# Reading a minibinder interface on a Fusobacterium nitrite/sulfite reductase-like protein

The binder covers a patch of strands and neighboring loops on its target, a nitrite/sulfite reductase-like protein from Fusobacterium. This surface offers tyrosine rings to pack against, flanked by charged and polar side chains.

Target sequence: MGQELNLIAGNYICGKDFIAGTYDIELIKNYGYITIREKKNVSNIKFRKYLGENIGELKDFKNCSIEIEEKVEISGGLEVKLTPSKSTYLYN

Starting binder, 63 residues: NPEDRLSPEEDAALPELVQLARRRAKTNPEALYAYQVLHEGETPGEDKRFRKAVDIALRLKAQ

In silico complex, binder last:
Amino acid sequence: MGQELNLIAGNYICGKDFIAGTYDIELIKNYGYITIREKKNVSNIKFRKYLGENIGELKDFKNCSIEIEEKVEISGGLEVKLTPSKSTYLYN
Amino acid sequence: NPEDRLSPEEDAALPELVQLARRRAKTNPEALYAYQVLHEGETPGEDKRFRKAVDIALRLKAQ
């Protein structure tokens, strides 16, 4: 179970700066990219997502798995909120 | 592919390149393409497409 946290522009190491887990990511302020880089080859991205305030730009996304020692980069003036993803069981 | 990687300087410029491409997209088809690709983000296997969009945006910036 991870912790809810806000990240401003900067570089963060999973397992050092925050707990590994699956996160929902939400735009708080401004715009920029969140980039996840692999532990073994930091030149390789796991993915990169743009979030921004303009119409049509992504404001949040869910189920971002971040593993120990992966690098999270927040660029520009972007601020995001990471919230541990809930395992939501939709009982039918 | 190493040739498709972004330099640290290019990485730092990305957010501003998105906004530049957005501003030019109304009247410039290449800017529209760059904006669409850049603001969608990048996953493994899309390196060339993302690189192309970055190159377009950099050319727009140099004008």

All structures and outcomes here are computed rather than measured, so every effect on binding is a prediction.

In the starting design, the binder's first helix lays Leu14, Pro15, Val18 and Gln19 across target Tyr31, Tyr33 and Tyr50, while its Asp11 forms salt bridges with target Arg37 and Arg48. The second helix reaches target Glu57, the following loop runs along the strand bearing target Arg48, and the third helix contributes Phe50. Each candidate is built from and compared with the current lead, initially this design.

## L38F

Q: What happens when Leu38, in the binder's second helix, becomes phenylalanine?

A: L38F is predicted to bind far worse. The backbone hydrogen bond to target Tyr33 survives, but binder Pro15 loses its packing against that tyrosine, and binder Tyr35 its packing against target Glu57. The larger ring may shift how both helices sit.

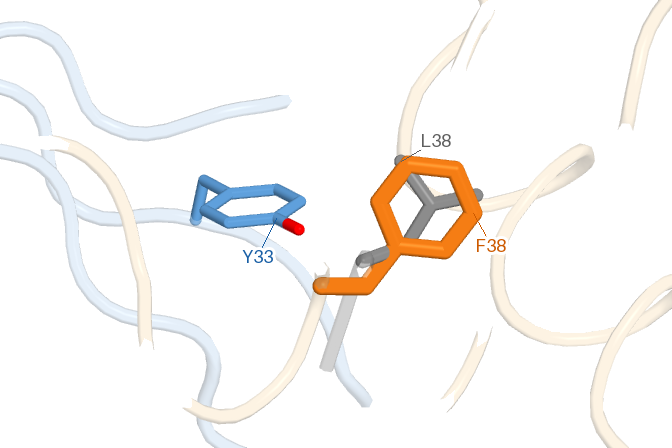
L38F beside target Tyr33, with the old side chain in gray, the new one in orange and the target in blue. These views use one predicted model apiece and draw its polar contacts as dashes; only those that persist from model to model count as bonds in the text.

## Q19W

Q: How does tryptophan compare with glutamine at position 19 of the binder's first helix?

A: Predicted affinity decreases with Q19W. Glutamine lies against target Tyr31 and hydrogen bonds to target Tyr50 and Asn54, whereas tryptophan finds no lasting partner. Nearby tyrosines do not guarantee aromatic stacking, and the rigid indole probably fits this site poorly.

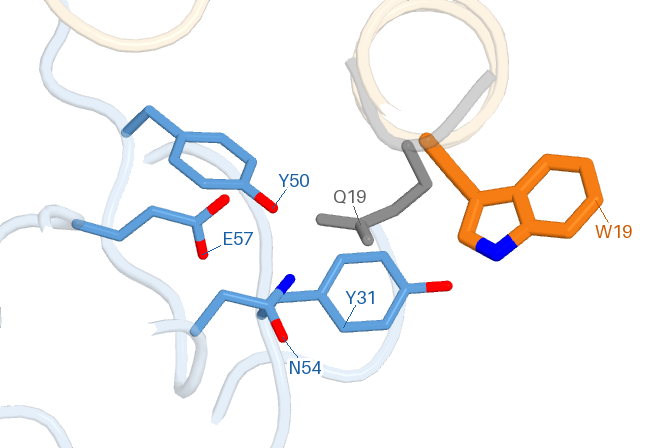
Q19W with target Tyr31, Tyr50, Asn54 and Glu57.

## L14Y+P15L+P44E+F50Y

Q: What if the binder gains two tyrosines and gives up two prolines?

A: L14Y+P15L+P44E+F50Y comes out far behind in the prediction. In the current lead, Leu14 and Phe50 cover target Tyr33 and Arg48, Pro15 nestles among target Tyr31, Gly32, Tyr33, Ser75 and Gly76, and Pro44 meets target Lys46. The candidate cannot be placed reliably, so its contacts are unknown. Crowding around target Tyr33 is plausible, but no single mutation can be blamed.

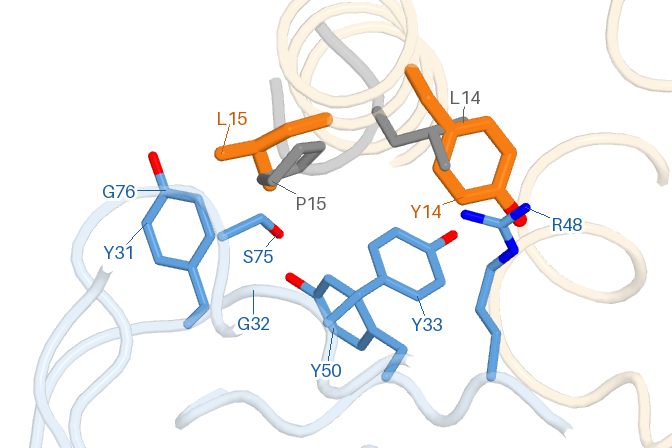
P15L and L14Y laid onto the earlier design's pose, near target Tyr31, Tyr33 and Arg48.

## E16D

Q: Does it matter if the binder's Glu16 is shortened by one carbon?

A: E16D leaves predicted affinity about the same, and the current lead stays. Glutamate reaches from the first helix to pack and hydrogen bond with target Tyr31, while aspartate only grazes it. That interaction apparently contributes little.

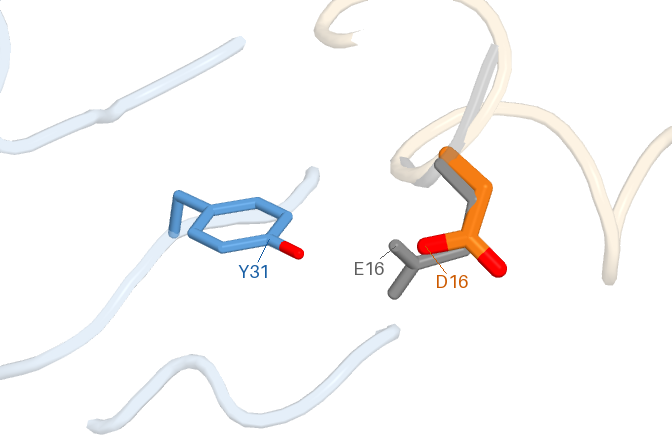
E16D next to target Tyr31.

## R5L+L14V+Q19M+R22E

Q: What follows from changing the binder's opening loop and first helix together?

A: Predicted affinity decreases sharply with R5L+L14V+Q19M+R22E. Beforehand, binder Arg5 touches target Ser43, Leu14 covers target Tyr33 and Arg48, and Gln19 and Arg22 both engage target Asn54. Afterward, no dependable arrangement emerges. Methionine lacks glutamine's hydrogen-bonding amide, and Glu22 might repel target Glu57, though these effects cannot be separated.

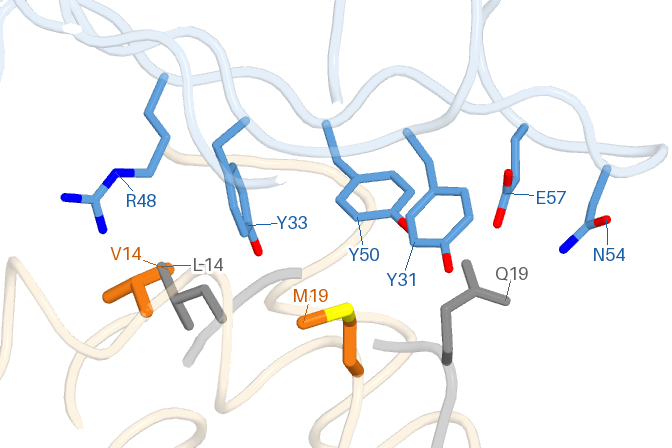
Q19M and L14V with target Tyr31, Tyr33, Arg48, Tyr50 and Asn54.

## E16D+V18H+H39K+E42M

Q: How does the binder respond to mutations across its first two helices and the loop beyond?

A: E16D+V18H+H39K+E42M is predicted to bind much worse. Binder Asp16 lets go of target Tyr31. Val18 touches target Tyr33 and Tyr50, but His18 keeps only the latter. Met42 preserves the packing and backbone hydrogen bond at target Arg48 without the salt bridge, and Lys39 trades target Tyr50 for Gly56 and Glu57.

Elsewhere, binder Arg22 gains a salt bridge to target Glu57 and binder Glu40 a backbone hydrogen bond to target Lys49, while the binder's Pro15 and Tyr35 lose packing. The pattern suggests a shifted interface whose new polar contacts fail to compensate.

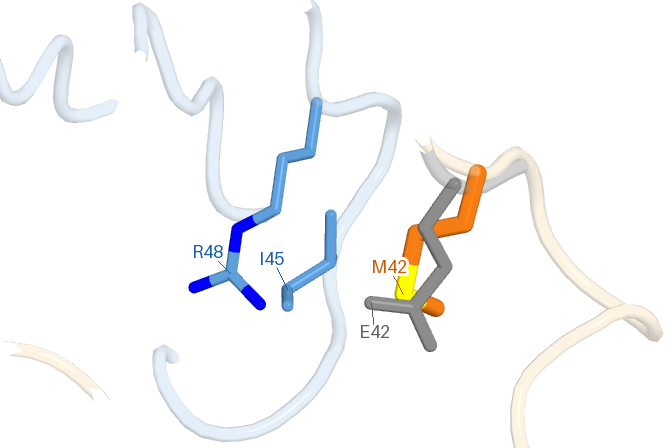
E42M beside target Ile45 and Arg48.

## R5S+V18W+H39V+P44Y

Q: What if two binder side chains shrink while two others become aromatic?

A: The prediction puts R5S+V18W+H39V+P44Y far behind. Originally, binder Val18 and His39 share target Tyr50, while Arg5 and Pro44 touch target Ser43 and Lys46, respectively. The candidate's position on the target is uncertain. Tryptophan may be too large for valine's place against the tyrosines, but it is not tested alone.

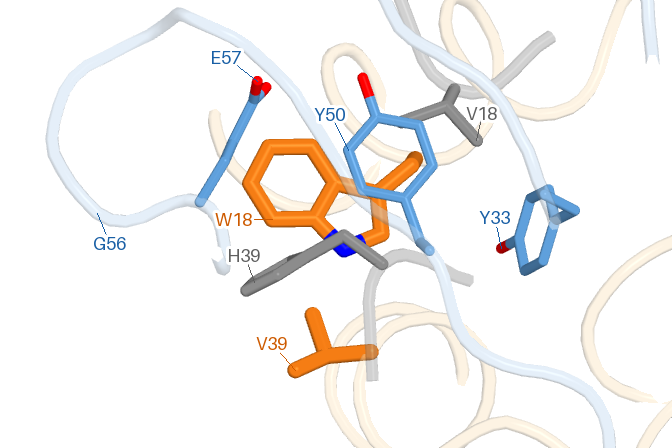
V18W and H39V with target Tyr33, Tyr50, Gly56 and Glu57.

## L6I

Q: What comes of exchanging Leu6, in the binder's opening loop, for its isomer?

A: L6I is predicted to bind better and becomes the current lead. Both leucine and isoleucine merely brush target Arg48, so the contacts do not explain the gain.

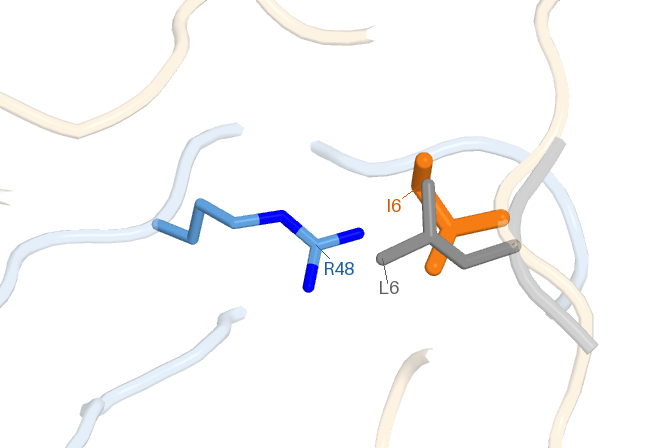
L6I near target Arg48.

## H39K

Q: How does lysine fare as the only mutation, at position 39 of the binder's second helix?

A: Predicted affinity increases, and H39K joins L6I in the current lead. Like histidine, lysine rests against target Tyr50, but it also hydrogen bonds to the backbone of target Gly56. Its long, flexible chain probably lets the amine reach a loop carbonyl. The same mutation appears in an earlier losing combination, showing how a group can hide a useful member.

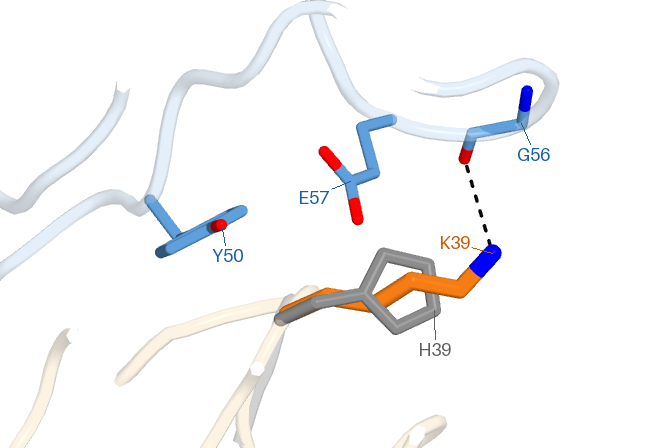
H39K with target Tyr50, Gly56 and Glu57.

## L14V+E16T+Y35K+E42F

Q: What is the effect of a combination that removes two binder glutamates and adds a lysine?

A: L14V+E16T+Y35K+E42F is predicted to bind far worse. It replaces the side chains that pack against target Tyr33, hydrogen bond to target Tyr31 and Glu57, and pair with the charge of target Arg48. No trustworthy complex results, perhaps because so many parts of the interface are disturbed at once.

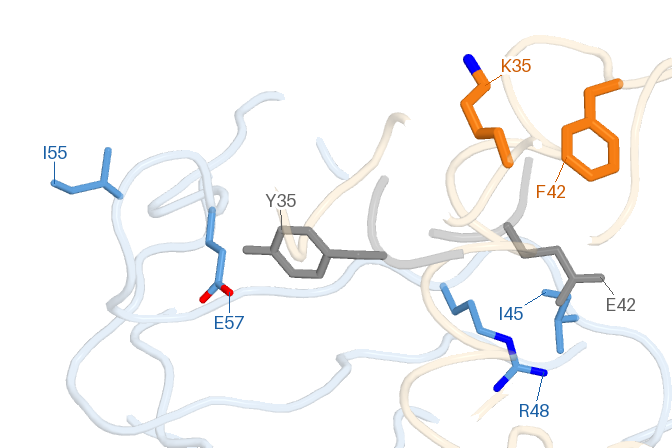
E42F and Y35K laid onto the earlier design's pose, with target Ile45, Arg48, Ile55 and Glu57.

## K39V

Q: And if the binder's Lys39 becomes valine?

A: K39V comes out behind in the prediction, so lysine stays. Valine still touches target Tyr50, but its short hydrocarbon side chain cannot hydrogen bond to target Gly56. This supports the inference that lysine's advantage lies in its reach and polar tip.

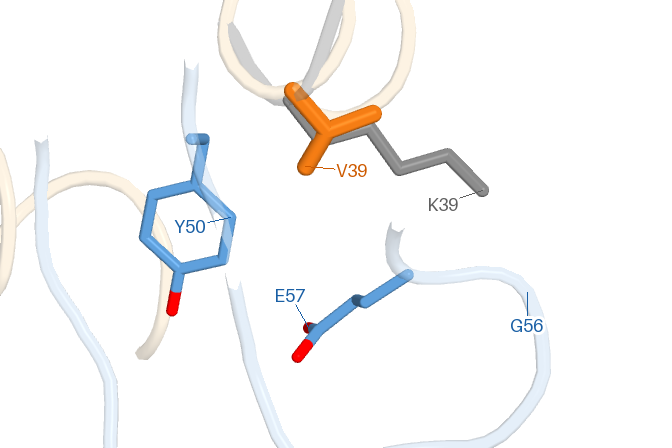
K39V with target Tyr50, Gly56 and Glu57.

## R5H+I6L+L14A+D47E

Q: What happens when binder Leu14 becomes alanine, alongside mutations in the opening loop and third helix?

A: R5H+I6L+L14A+D47E comes out ahead in the prediction and becomes the current lead, undoing L6I. Ala14 keeps contact with target Tyr33 but no longer reaches target Arg48. His5 touches target Ser43 as arginine does, Leu6 still only skims target Arg48, and neither acid at binder position 47 has a steady target partner. Binder Lys39 loses its packing against target Tyr50.

A smaller residue at position 14 may let the helix settle more comfortably, but the contacts show no clear cause, and the gain belongs to the whole group.

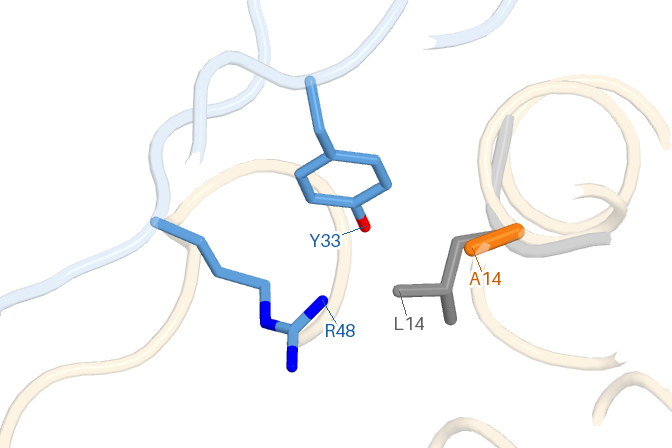
L14A beside target Tyr33 and Arg48.

## Q19R+R23K+V37I+E42A

Q: How does replacing binder Gln19 and Glu42, along with two conservative swaps, play out?

A: Q19R+R23K+V37I+E42A is about level in the prediction and is not carried forward. Arg19 stays against target Tyr31 but loses glutamine's hydrogen bonds, which in the current lead reach target Tyr50, Asn54 and Glu57. Ala42 keeps packing and backbone pairing with target Arg48, giving up the salt bridge and target Ile45. Binder positions 23 and 37 make no steady target contact either way.

Binder Glu47 now touches target Ile45. Either the lost interactions are modest contributors, or other changes offset them.

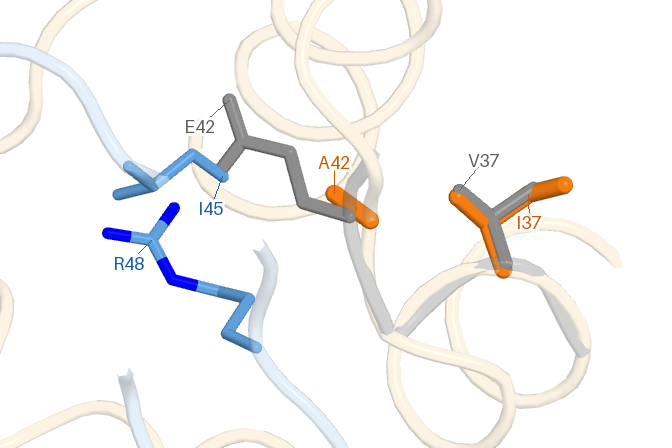
E42A and V37I with target Ile45 and Arg48.

## Y35R

Q: What does arginine do in place of Tyr35 on the binder's second helix?

A: With Y35R, predicted affinity decreases steeply. Tyrosine both lies against target Glu57 and hydrogen bonds to it, whereas the arginine candidate has no reliable placement. Although arginine could in principle pair with glutamate, the ring's shape and hydroxyl seem to matter more than an opposite charge.

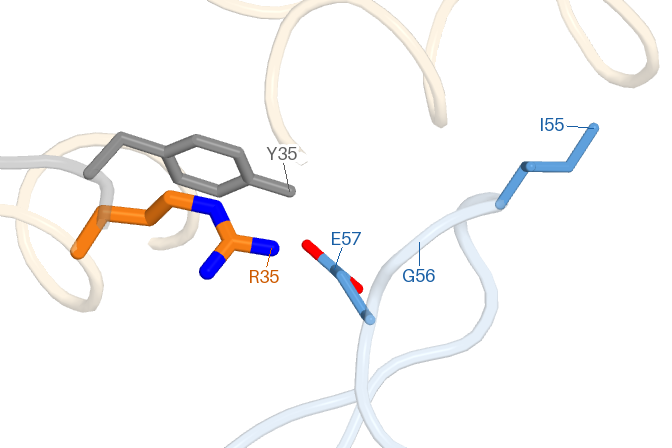
Y35R near target Ile55, Gly56 and Glu57.

## L6D+Q19K+G41N+F50W

Q: What if two binder loop residues change together with Gln19 and Phe50?

A: L6D+Q19K+G41N+F50W falls far behind in the prediction. In the current lead, Leu6 and Gly41 only graze the target, Gln19 supplies hydrogen bonds, and Phe50 leans on target Tyr33 and Arg48. The new complex is too uncertain to read. Losing glycine could strain the loop and tryptophan could crowd the interface, but neither is isolated.

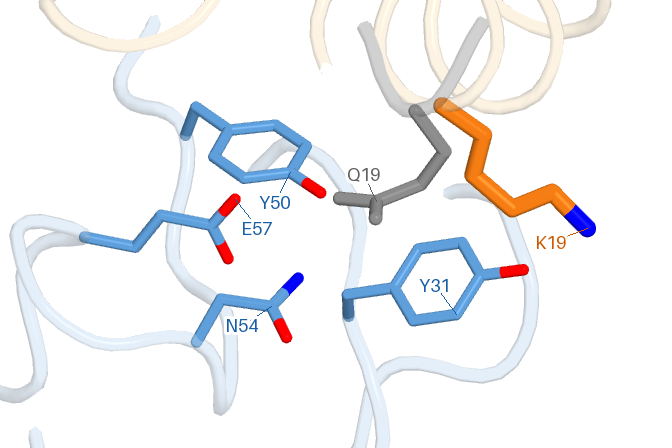
Q19K laid onto the earlier design's pose, with target Tyr31, Tyr50, Asn54 and Glu57.

## H5T+E16F+Q19M+E42T

Q: How do threonines in the binder's loops combine with a more hydrophobic first helix?

A: H5T+E16F+Q19M+E42T is predicted to bind worse. Binder Thr5 scarcely reaches target Ser43, Phe16 loses target Tyr31, and Met19 touches that ring without glutamine's hydrogen bonds. Thr42 retains target Ile45 and the backbone bond to target Arg48, but loses the salt bridge and packing with that arginine. Several small losses may add up.

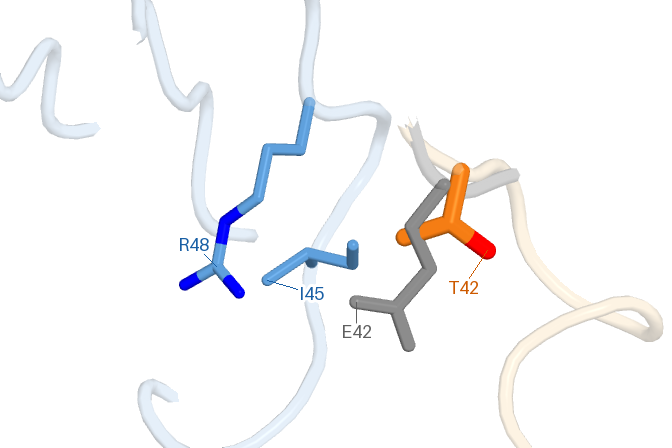
E42T beside target Ile45 and Arg48.

## A14V+P15V+K39R+F50V

Q: What results from introducing three valines and an arginine into the binder?

A: Predicted affinity decreases greatly with A14V+P15V+K39R+F50V. Binder Val14 still meets target Tyr33, and Val15 keeps proline's partners except target Ser75. Arg39 lies against target Tyr50 and Gly56 without lysine's hydrogen bond, and Val50 loses phenylalanine's hold on target Tyr33 and Arg48. Binder Glu16 also releases target Tyr31, and binder Gln19 loses its bond to target Asn54. Together these suggest a looser fit across the site.

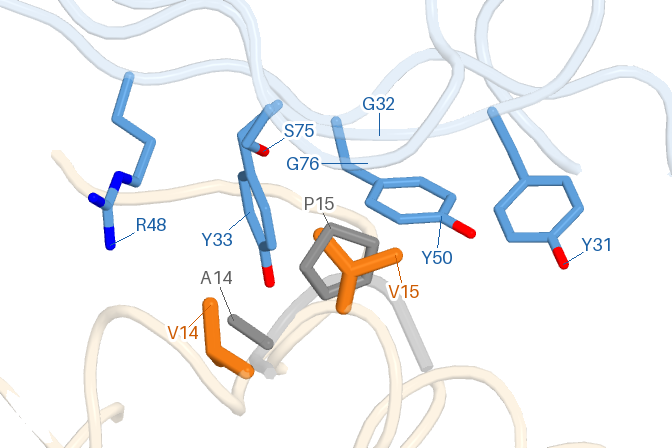
P15V and A14V with target Tyr31, Gly32, Tyr33, Ser75 and Gly76.

## The overall lead and what the target wants

The best design carries R5H+L14A+H39K+D47E relative to the start. It is predicted to bind far better than the starting design, with a confidently modeled interface.

Final sequence: NPEDHLSPEEDAAAPELVQLARRRAKTNPEALYAYQVLKEGETPGEEKRFRKAVDIALRLKAQ

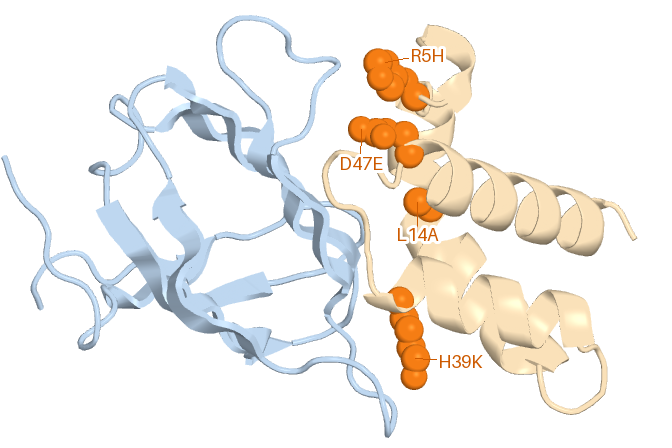
The whole final complex, with the target in pale blue, the binder in pale orange and side chains that differ from the start as orange spheres.

Over target Tyr31, Tyr33 and Tyr50, the predictions favor a compact, nonpolar helix face: binder Ala14, Pro15 and Val18, supported by Phe50 from the third helix. Evidence for these positions comes from combined mutations. Single mutations speak more directly for binder Tyr35 against target Glu57, leucine over phenylalanine at position 38, and Lys39 reaching the backbone of target Gly56.

Along the target's basic strands, the favored design keeps binder Asp11 paired with target Arg37 and Arg48, although that aspartate is never varied, and bonds the backbone of binder residue 42 to target Arg48. Binder Glu16 can be shortened with little predicted effect. Binder Gln19 and Glu42 suit their polar neighbors, yet both can be replaced in one combination.

The predictions argue against tryptophan at binder position 19, arginine at 35, phenylalanine at 38 and valine at 39. They also disfavor the combinations that put larger residues at 15 or 18 or replace Phe50. Overall, they favor close fit and well-placed hydrogen bonds over added bulk.